The target is the lipoprotein insertase outer membrane protein LolB from Paraglaciecola.

Target sequence: MFIFVLSSCATQQIPEVKLQIDVHQLKLAEQKNWLLKGKIGFKSDTKKQSANLRWQQSFSEYQLNLTTIIGTSILKMFGSDQFSTLITDDDTYTDTNASILISRVTGWELPVESLQFWVKGQHGAYDQITLSEQGWVTQLIPDCNHCENWIIDYDDYQIVEDIWLPHKITLNNQSNNSQLLIKVNTWSLK

Starting minibinder: MSLEEAKEAFRRFKRAFREFVEPKMQRFWRLRRFLRELRESGGDGELVEEAEKAYDKPAREFLEFIQRFQRFFQSFEKLLKKKEEKEENQ

Folding the sequences together gives this model.
Amino acid sequence: MFIFVLSSCATQQIPEVKLQIDVHQLKLAEQKNWLLKGKIGFKSDTKKQSANLRWQQSFSEYQLNLTTIIGTSILKMFGSDQFSTLITDDDTYTDTNASILISRVTGWELPVESLQFWVKGQHGAYDQITLSEQGWVTQLIPDCNHCENWIIDYDDYQIVEDIWLPHKITLNNQSNNSQLLIKVNTWSLK
Amino acid sequence: MSLEEAKEAFRRFKRAFREFVEPKMQRFWRLRRFLRELRESGGDGELVEEAEKAYDKPAREFLEFIQRFQRFFQSFEKLLKKKEEKEENQ
């Protein structure tokens, strides 16, 4: 069996040239507008749930839609740095803290303000990171207020419009042993 | 009006409110996105500022509108729960 057969068995994409971490991070930070379509799963000691995810980001503003596997709406959230509005079939809520709204409706601890950066593999200046042999972040341990219990693992990097983006993001909350798993079907950059 | 009738009327009202709010939130979101694209493209700063001022007031008023109804819904829901508990104790 040749190496080519192994490569055709769903192997990880490999860049021709090893990435430079500072250059890659700059490219990630420059992506102010993007659309993520995929699935999100939540697991804790007491529940295991999943949904289809559509996340459109425009600078500090976003629209996050969760639907069931058959496409019925679970929630739609319009968020900004000033307020968030969450809409379900029967209810409409507002709050300045988007994470509180999601938690009250789903029971998920979803750190929305940080997740808009973490989902791309973007880290803060003082975060602890682990790099792959290819030069992208595979683990991030955040160093920010109220985020010290998070560990983020990245996998399945693929090139999207000349930018390497993760397609599997695992957020582990060590304070309560819960996990969020995001599996990306499609990234769209603008 | 019976408890069950009141609960159903409340549910229909919340749904009608949501059906009013959701498309308007989508329109405000799209307009805000266009304004940000204009600012980032290096357009006329005074023109962009004027457009942002024209956007800000109706957007804030719409948010306040939603918040007033949110408070109303919360209060009415509490009244329904108290009435339900009273009937269960009978």

All structures and binding effects described here are computed, not measured.

## Mutant 1: K14R, E40Q

The binder's Lys14 forms a salt bridge with target Asp91, and its Glu40 rests against target Phe59. What do K14R and E40Q do together?

Result: Predicted binding is reduced, and the start remains the working design. Arg14 keeps the salt bridge, while Gln40 stays on Phe59 and adds a hydrogen bond to target Asn33. These contacts do not explain the loss.

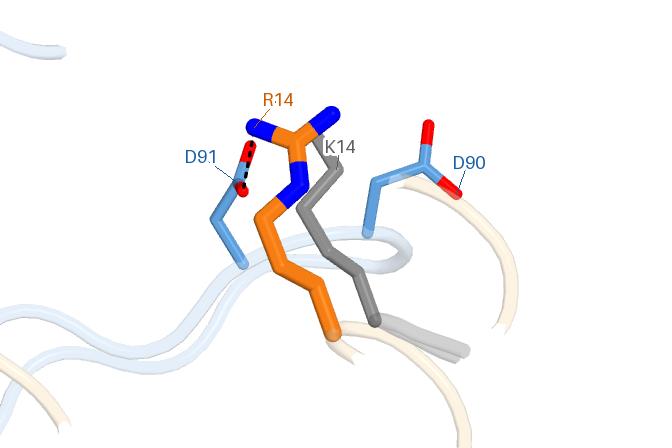
K14R near target Asp90 and Asp91, with the old side chain gray, the new one orange and target residues blue. These views use one predicted model apiece and draw its polar contacts as dashes; a bond that most other predictions lack is treated as absent in the text.

## Mutant 2: F17S

Phe17, in the binder's first helix, lies against target Thr92. How does F17S fare?

Result: It scores far below the working design, with no reliable placement on the target. Serine is probably too small and polar to replace the ring's packing.

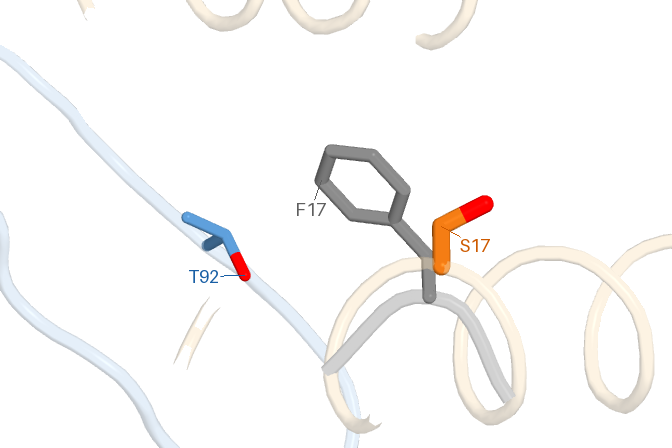
F17S beside target Thr92.

## Mutant 3: K82A

Lys82, in the binder's second helix, has no lasting target contact. Does K82A matter?

Result: Predicted binding is essentially unchanged, and Lys82 stays. Alanine makes no steady contact either, which likely explains the indifference.

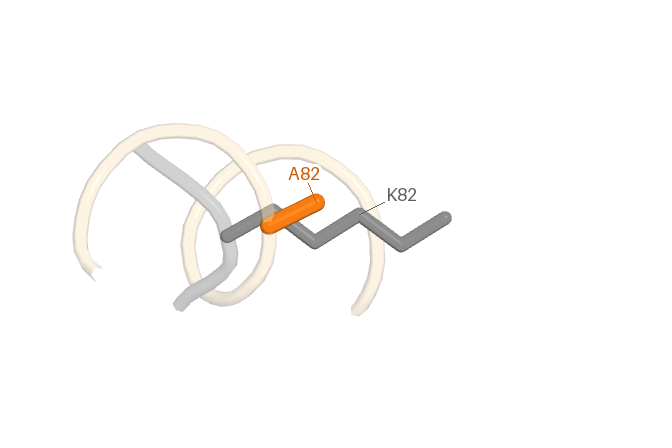
K82A, with no target residue close enough to draw.

## Mutant 4: K14H, Q67T

The binder's Lys14 pairs with target Asp91, and Gln67 touches target Thr94. What follows from K14H with Q67T?

Result: Predicted binding is sharply reduced, and the pose becomes uncertain. Mostly neutral histidine may lose the salt bridge, and threonine is shorter and less suited to helices than glutamine. Either could be responsible.

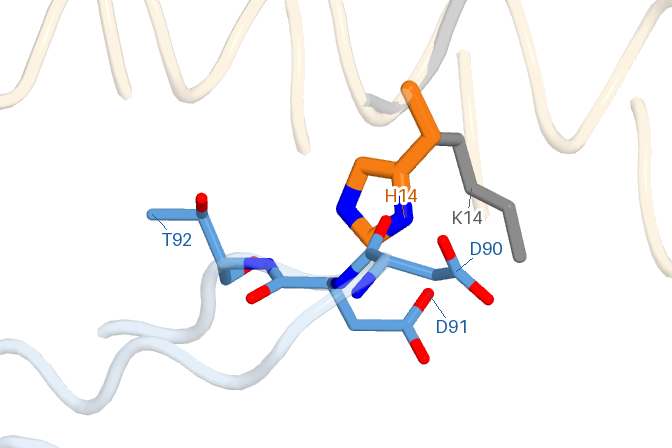
K14H laid onto the earlier pose, near target Asp90, Asp91 and Thr92.

## Mutant 5: R32K, R33Q

In the first helix, Arg32 forms a salt bridge with target Glu61, and Arg33 sits near target Lys190. What is the effect of R32K and R33Q?

Result: Predicted binding is improved, and this becomes the working design. Lys32 preserves the bridge, and Gln33 hydrogen-bonds to target Ser58. Removing a positive charge beside Lys190 plausibly relieves repulsion, though neither change is tested alone.

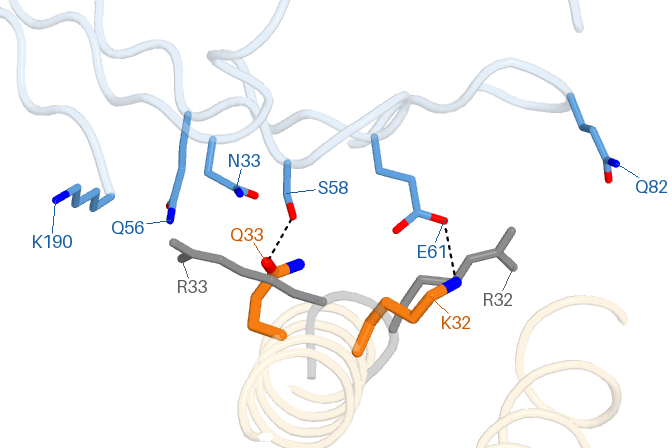
R33Q and R32K among target residues including Ser58, Glu61 and Lys190.

## Mutant 6: P58A, A59L, S75G

Pro58, Ala59 and Ser75 lie in the second helix, none in steady contact with the target. How do P58A, A59L and S75G compare?

Result: The mutant scores above the working design and replaces it. Leu59 reaches target Phe83, as does the binder's Met25, and its Val21 now meets target Thr92. Ala58 and Gly75 make no lasting contact. Leucine may extend the hydrophobic packing, and losing proline may steady the helix, but the credit cannot be divided.

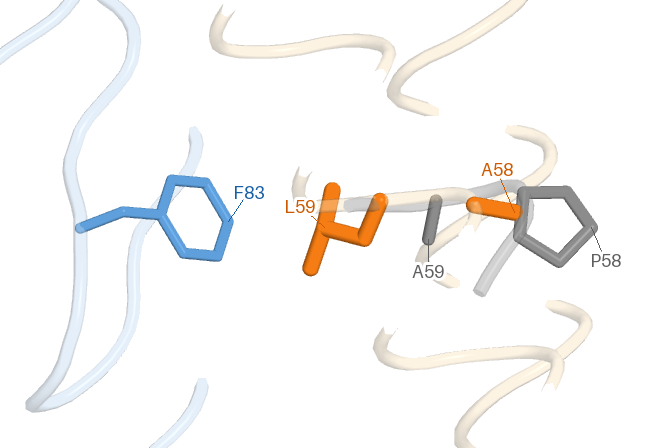
A59L and P58A near target Phe83.

## Mutant 7: R11K

The binder's Arg11 only grazes target Asp90. What does R11K do?

Result: Predicted binding holds level, so Arg11 is retained. Lysine rests against Asp90, and either positive side chain seems to suit this acidic loop.

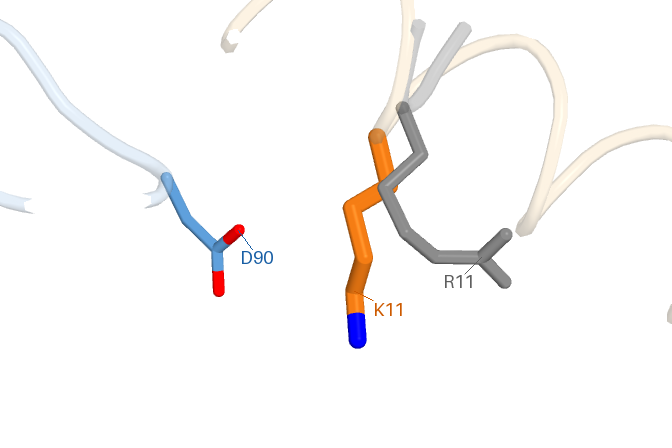
R11K beside target Asp90.

## Mutant 8: L59I, L63V

The binder's Leu59 and Leu63 both lean on target Phe83. How does that patch respond to L59I and L63V?

Result: The mutant scores about even with the working design, and both leucines stay. Ile59 and Val63 still touch Phe83, and Val63 also meets target Thr94. The binder's Arg36 gains a hydrogen bond to the backbone of target Ser58, while Met25 loses target Thr85. The patch appears to accept different hydrophobic shapes.

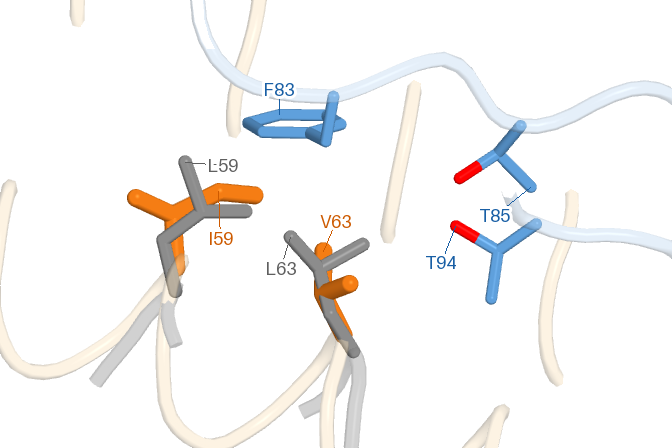
L63V and L59I near target Phe83, Thr85 and Thr94.

## Mutant 9: K14R, E40A

The binder's Lys14 bridges to target Asp91, while Glu40 now just brushes target Phe59. What comes of K14R with E40A?

Result: Predicted binding is about the same, and neither change is kept. Arg14 maintains the bridge, and Ala40 has no steady contact. Arginine therefore seems tolerable, so the first mutant's loss may reflect Gln40 or the different background.

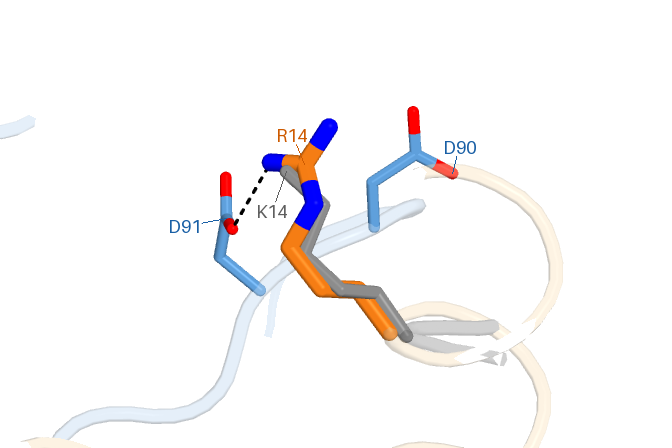
K14R near target Asp90 and Asp91.

## Mutant 10: F69H

Phe69, in the second helix, has no stable target contact. What happens with F69H?

Result: The mutant falls far below the working design. His69 makes no steady contact either, yet the binder shifts on the target. Phenylalanine may support the packing between the binder's helices, which a more polar ring could disturb.

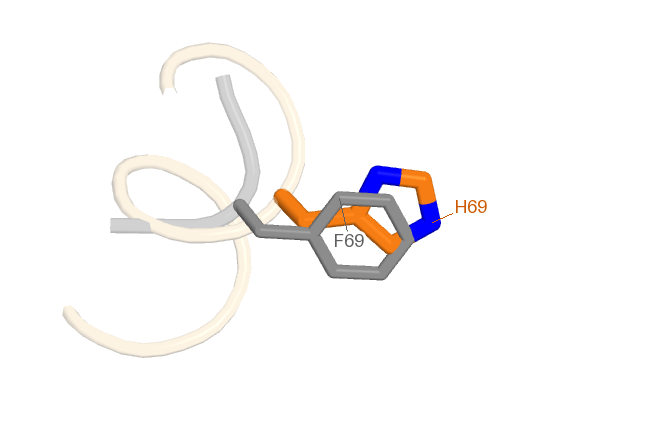
F69H, with the old binder laid onto the new pose and no target residue close enough to draw.

## Mutant 11: R18Q, Q26Y, Q70S

The binder's Arg18 lies against target Ile87 and Asp89 and hydrogen-bonds to the backbone of Thr88 and Asp89. Gln26 bonds to target Gln63 and touches Phe78, while Gln70 touches target Tyr93 and bonds to the Thr94 backbone. How do R18Q, Q26Y and Q70S fare?

Result: Predicted binding is reduced, and the working design stands. Gln18 keeps its packing and the Asp89 bond but loses the Thr88 bond. Tyr26 touches Gln63 and Phe78 without a hydrogen bond, and Ser70 hardly reaches Thr92 and Tyr93. The lost hydrogen bonds and positive charge are plausible causes.

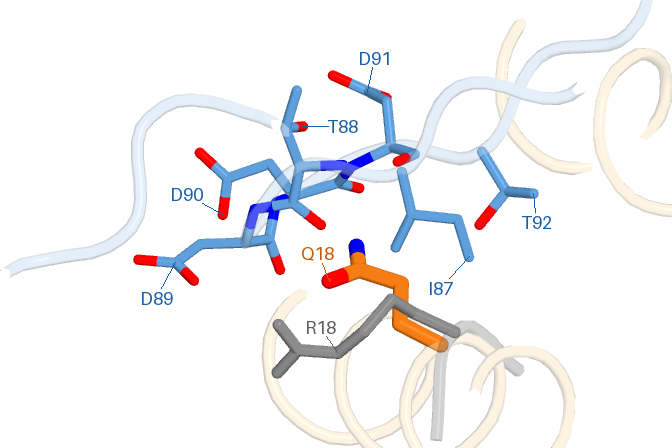
R18Q beside the target stretch from Ile87 to Thr92.

## Mutant 12: R18D, E22Q

The binder's Arg18 holds the target loop at Asp89. Glu22 forms a salt bridge with target Lys76 and touches Phe78 and Ile87. What do R18D and E22Q bring?

Result: Predicted binding is greatly reduced, and no dependable pose emerges. Asp18 would face an acidic loop with a like charge, and neutral Gln22 cannot form the salt bridge. Both may contribute.

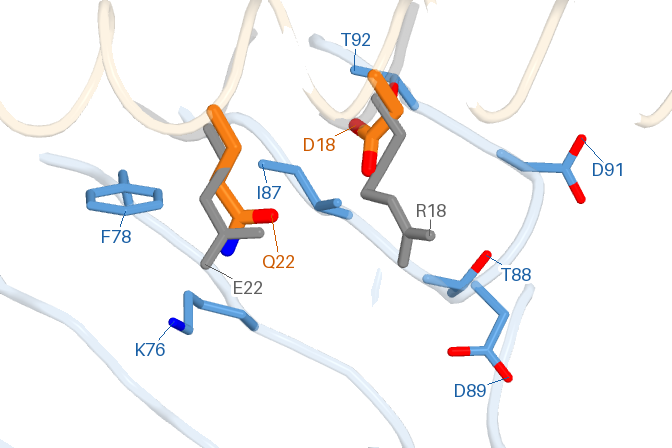
R18D and E22Q laid onto the earlier pose, near target residues including Lys76, Ile87 and Asp89.

## Mutant 13: E19D

Glu19, in the first helix, makes no lasting target contact. Does E19D make a difference?

Result: It scores above the working design and is carried forward. Asp19 has no steady contact either. The binder's Lys14 gains contact with target Asp90, while Arg18 loses its bond to the Thr88 backbone. These small rearrangements do not clearly explain the gain.

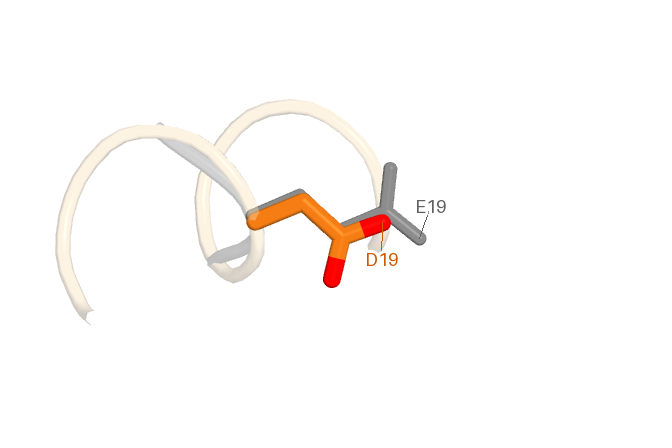
E19D, with no target residue close enough to draw.

## Mutant 14: R11K

The binder's Arg11 now rests against target Asp90. How does R11K fare in this setting?

Result: Predicted binding is effectively unchanged, and arginine stays. Lys11 makes the same contact, again suggesting that the two are interchangeable here.

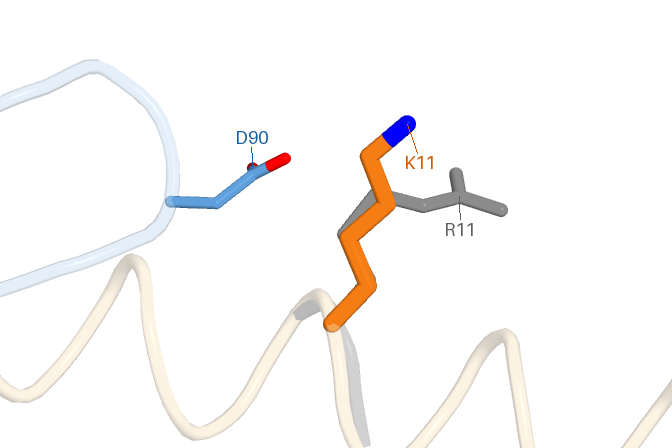
R11K next to target Asp90.

## Mutant 15: R60N

Arg60, in the second helix, has no steady target contact. What is the effect of R60N?

Result: The mutant scores below the working design and is set aside. Asn60 makes no steady contact, and the binder's Lys14 loses its contact with target Asp90. The cause is unclear, though asparagine's weaker helix preference or the lost charge could play a part.

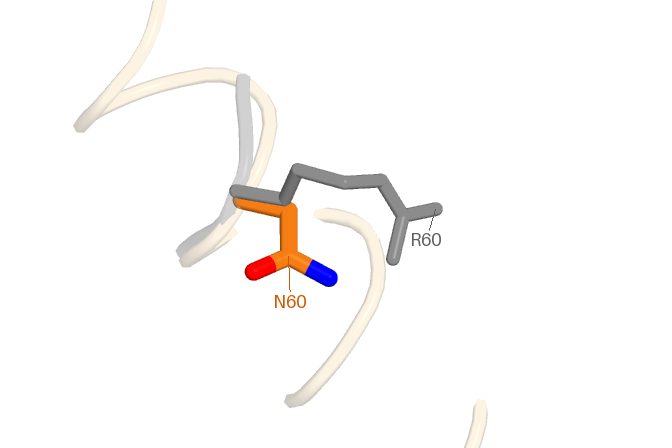
R60N, with no target residue close enough to draw.

## Mutant 16: R11Q, V21P, L59S

The binder's Arg11 touches target Asp90, Val21 touches Thr92, and Leu59 touches Phe83. What follows from R11Q, V21P and L59S?

Result: Predicted binding is much reduced, and the binder has no trustworthy placement. Proline may kink the first helix, serine gives up hydrophobic bulk, and glutamine removes a charge near the acidic loop. Their separate effects are unknown.

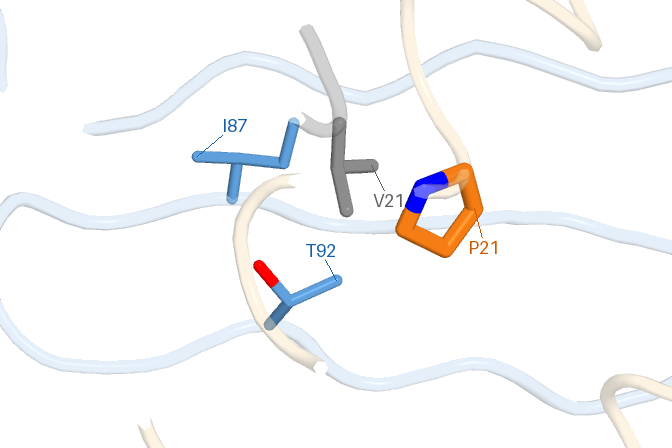
V21P near target Ile87 and Thr92.

## What the target wants

The best design is mutant 13, carrying E19D, R32K, R33Q, P58A, A59L and S75G. It scores far above the start, with a confidently predicted interface.

Final sequence: MSLEEAKEAFRRFKRAFRDFVEPKMQRFWRLKQFLRELRESGGDGELVEEAEKAYDKALREFLEFIQRFQRFFQGFEKLLKKKEEKEENQ

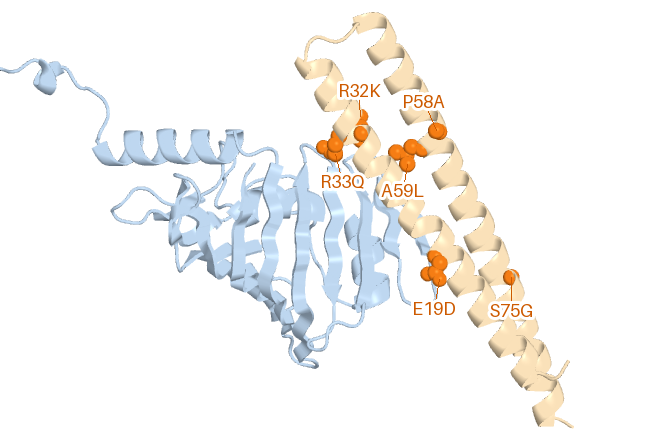
The final complex, with the target pale blue, the binder pale orange and side chains that differ from the start as orange spheres.

The predictions favor positive side chains at binder positions 11, 14, 15 and 18, facing the target's Asp89, Asp90 and Asp91, along with Glu22 opposite target Lys76 and Arg36 opposite target Glu61. Neutral Gln33 appears to suit the site near target Lys190.

Across the target's strands, they favor hydrophobic side chains: Phe17 and Val21 on Thr92, Met25 on Phe78, Phe83 and Thr85, and leucine or similar residues at 59 and 63 on Phe83. The binder's Trp29 covers the area around target Tyr62, though it is never varied. Its Gln26 and Gln70 supply hydrogen bonds to target Gln63 and the Thr94 backbone.

The predictions argue against shrinking Phe17 to serine and, less certainly because these changes come in groups, against an acid at 18 or proline at 21. They also favor keeping the binder's Phe69 and Arg60, which matter despite having no steady target contact.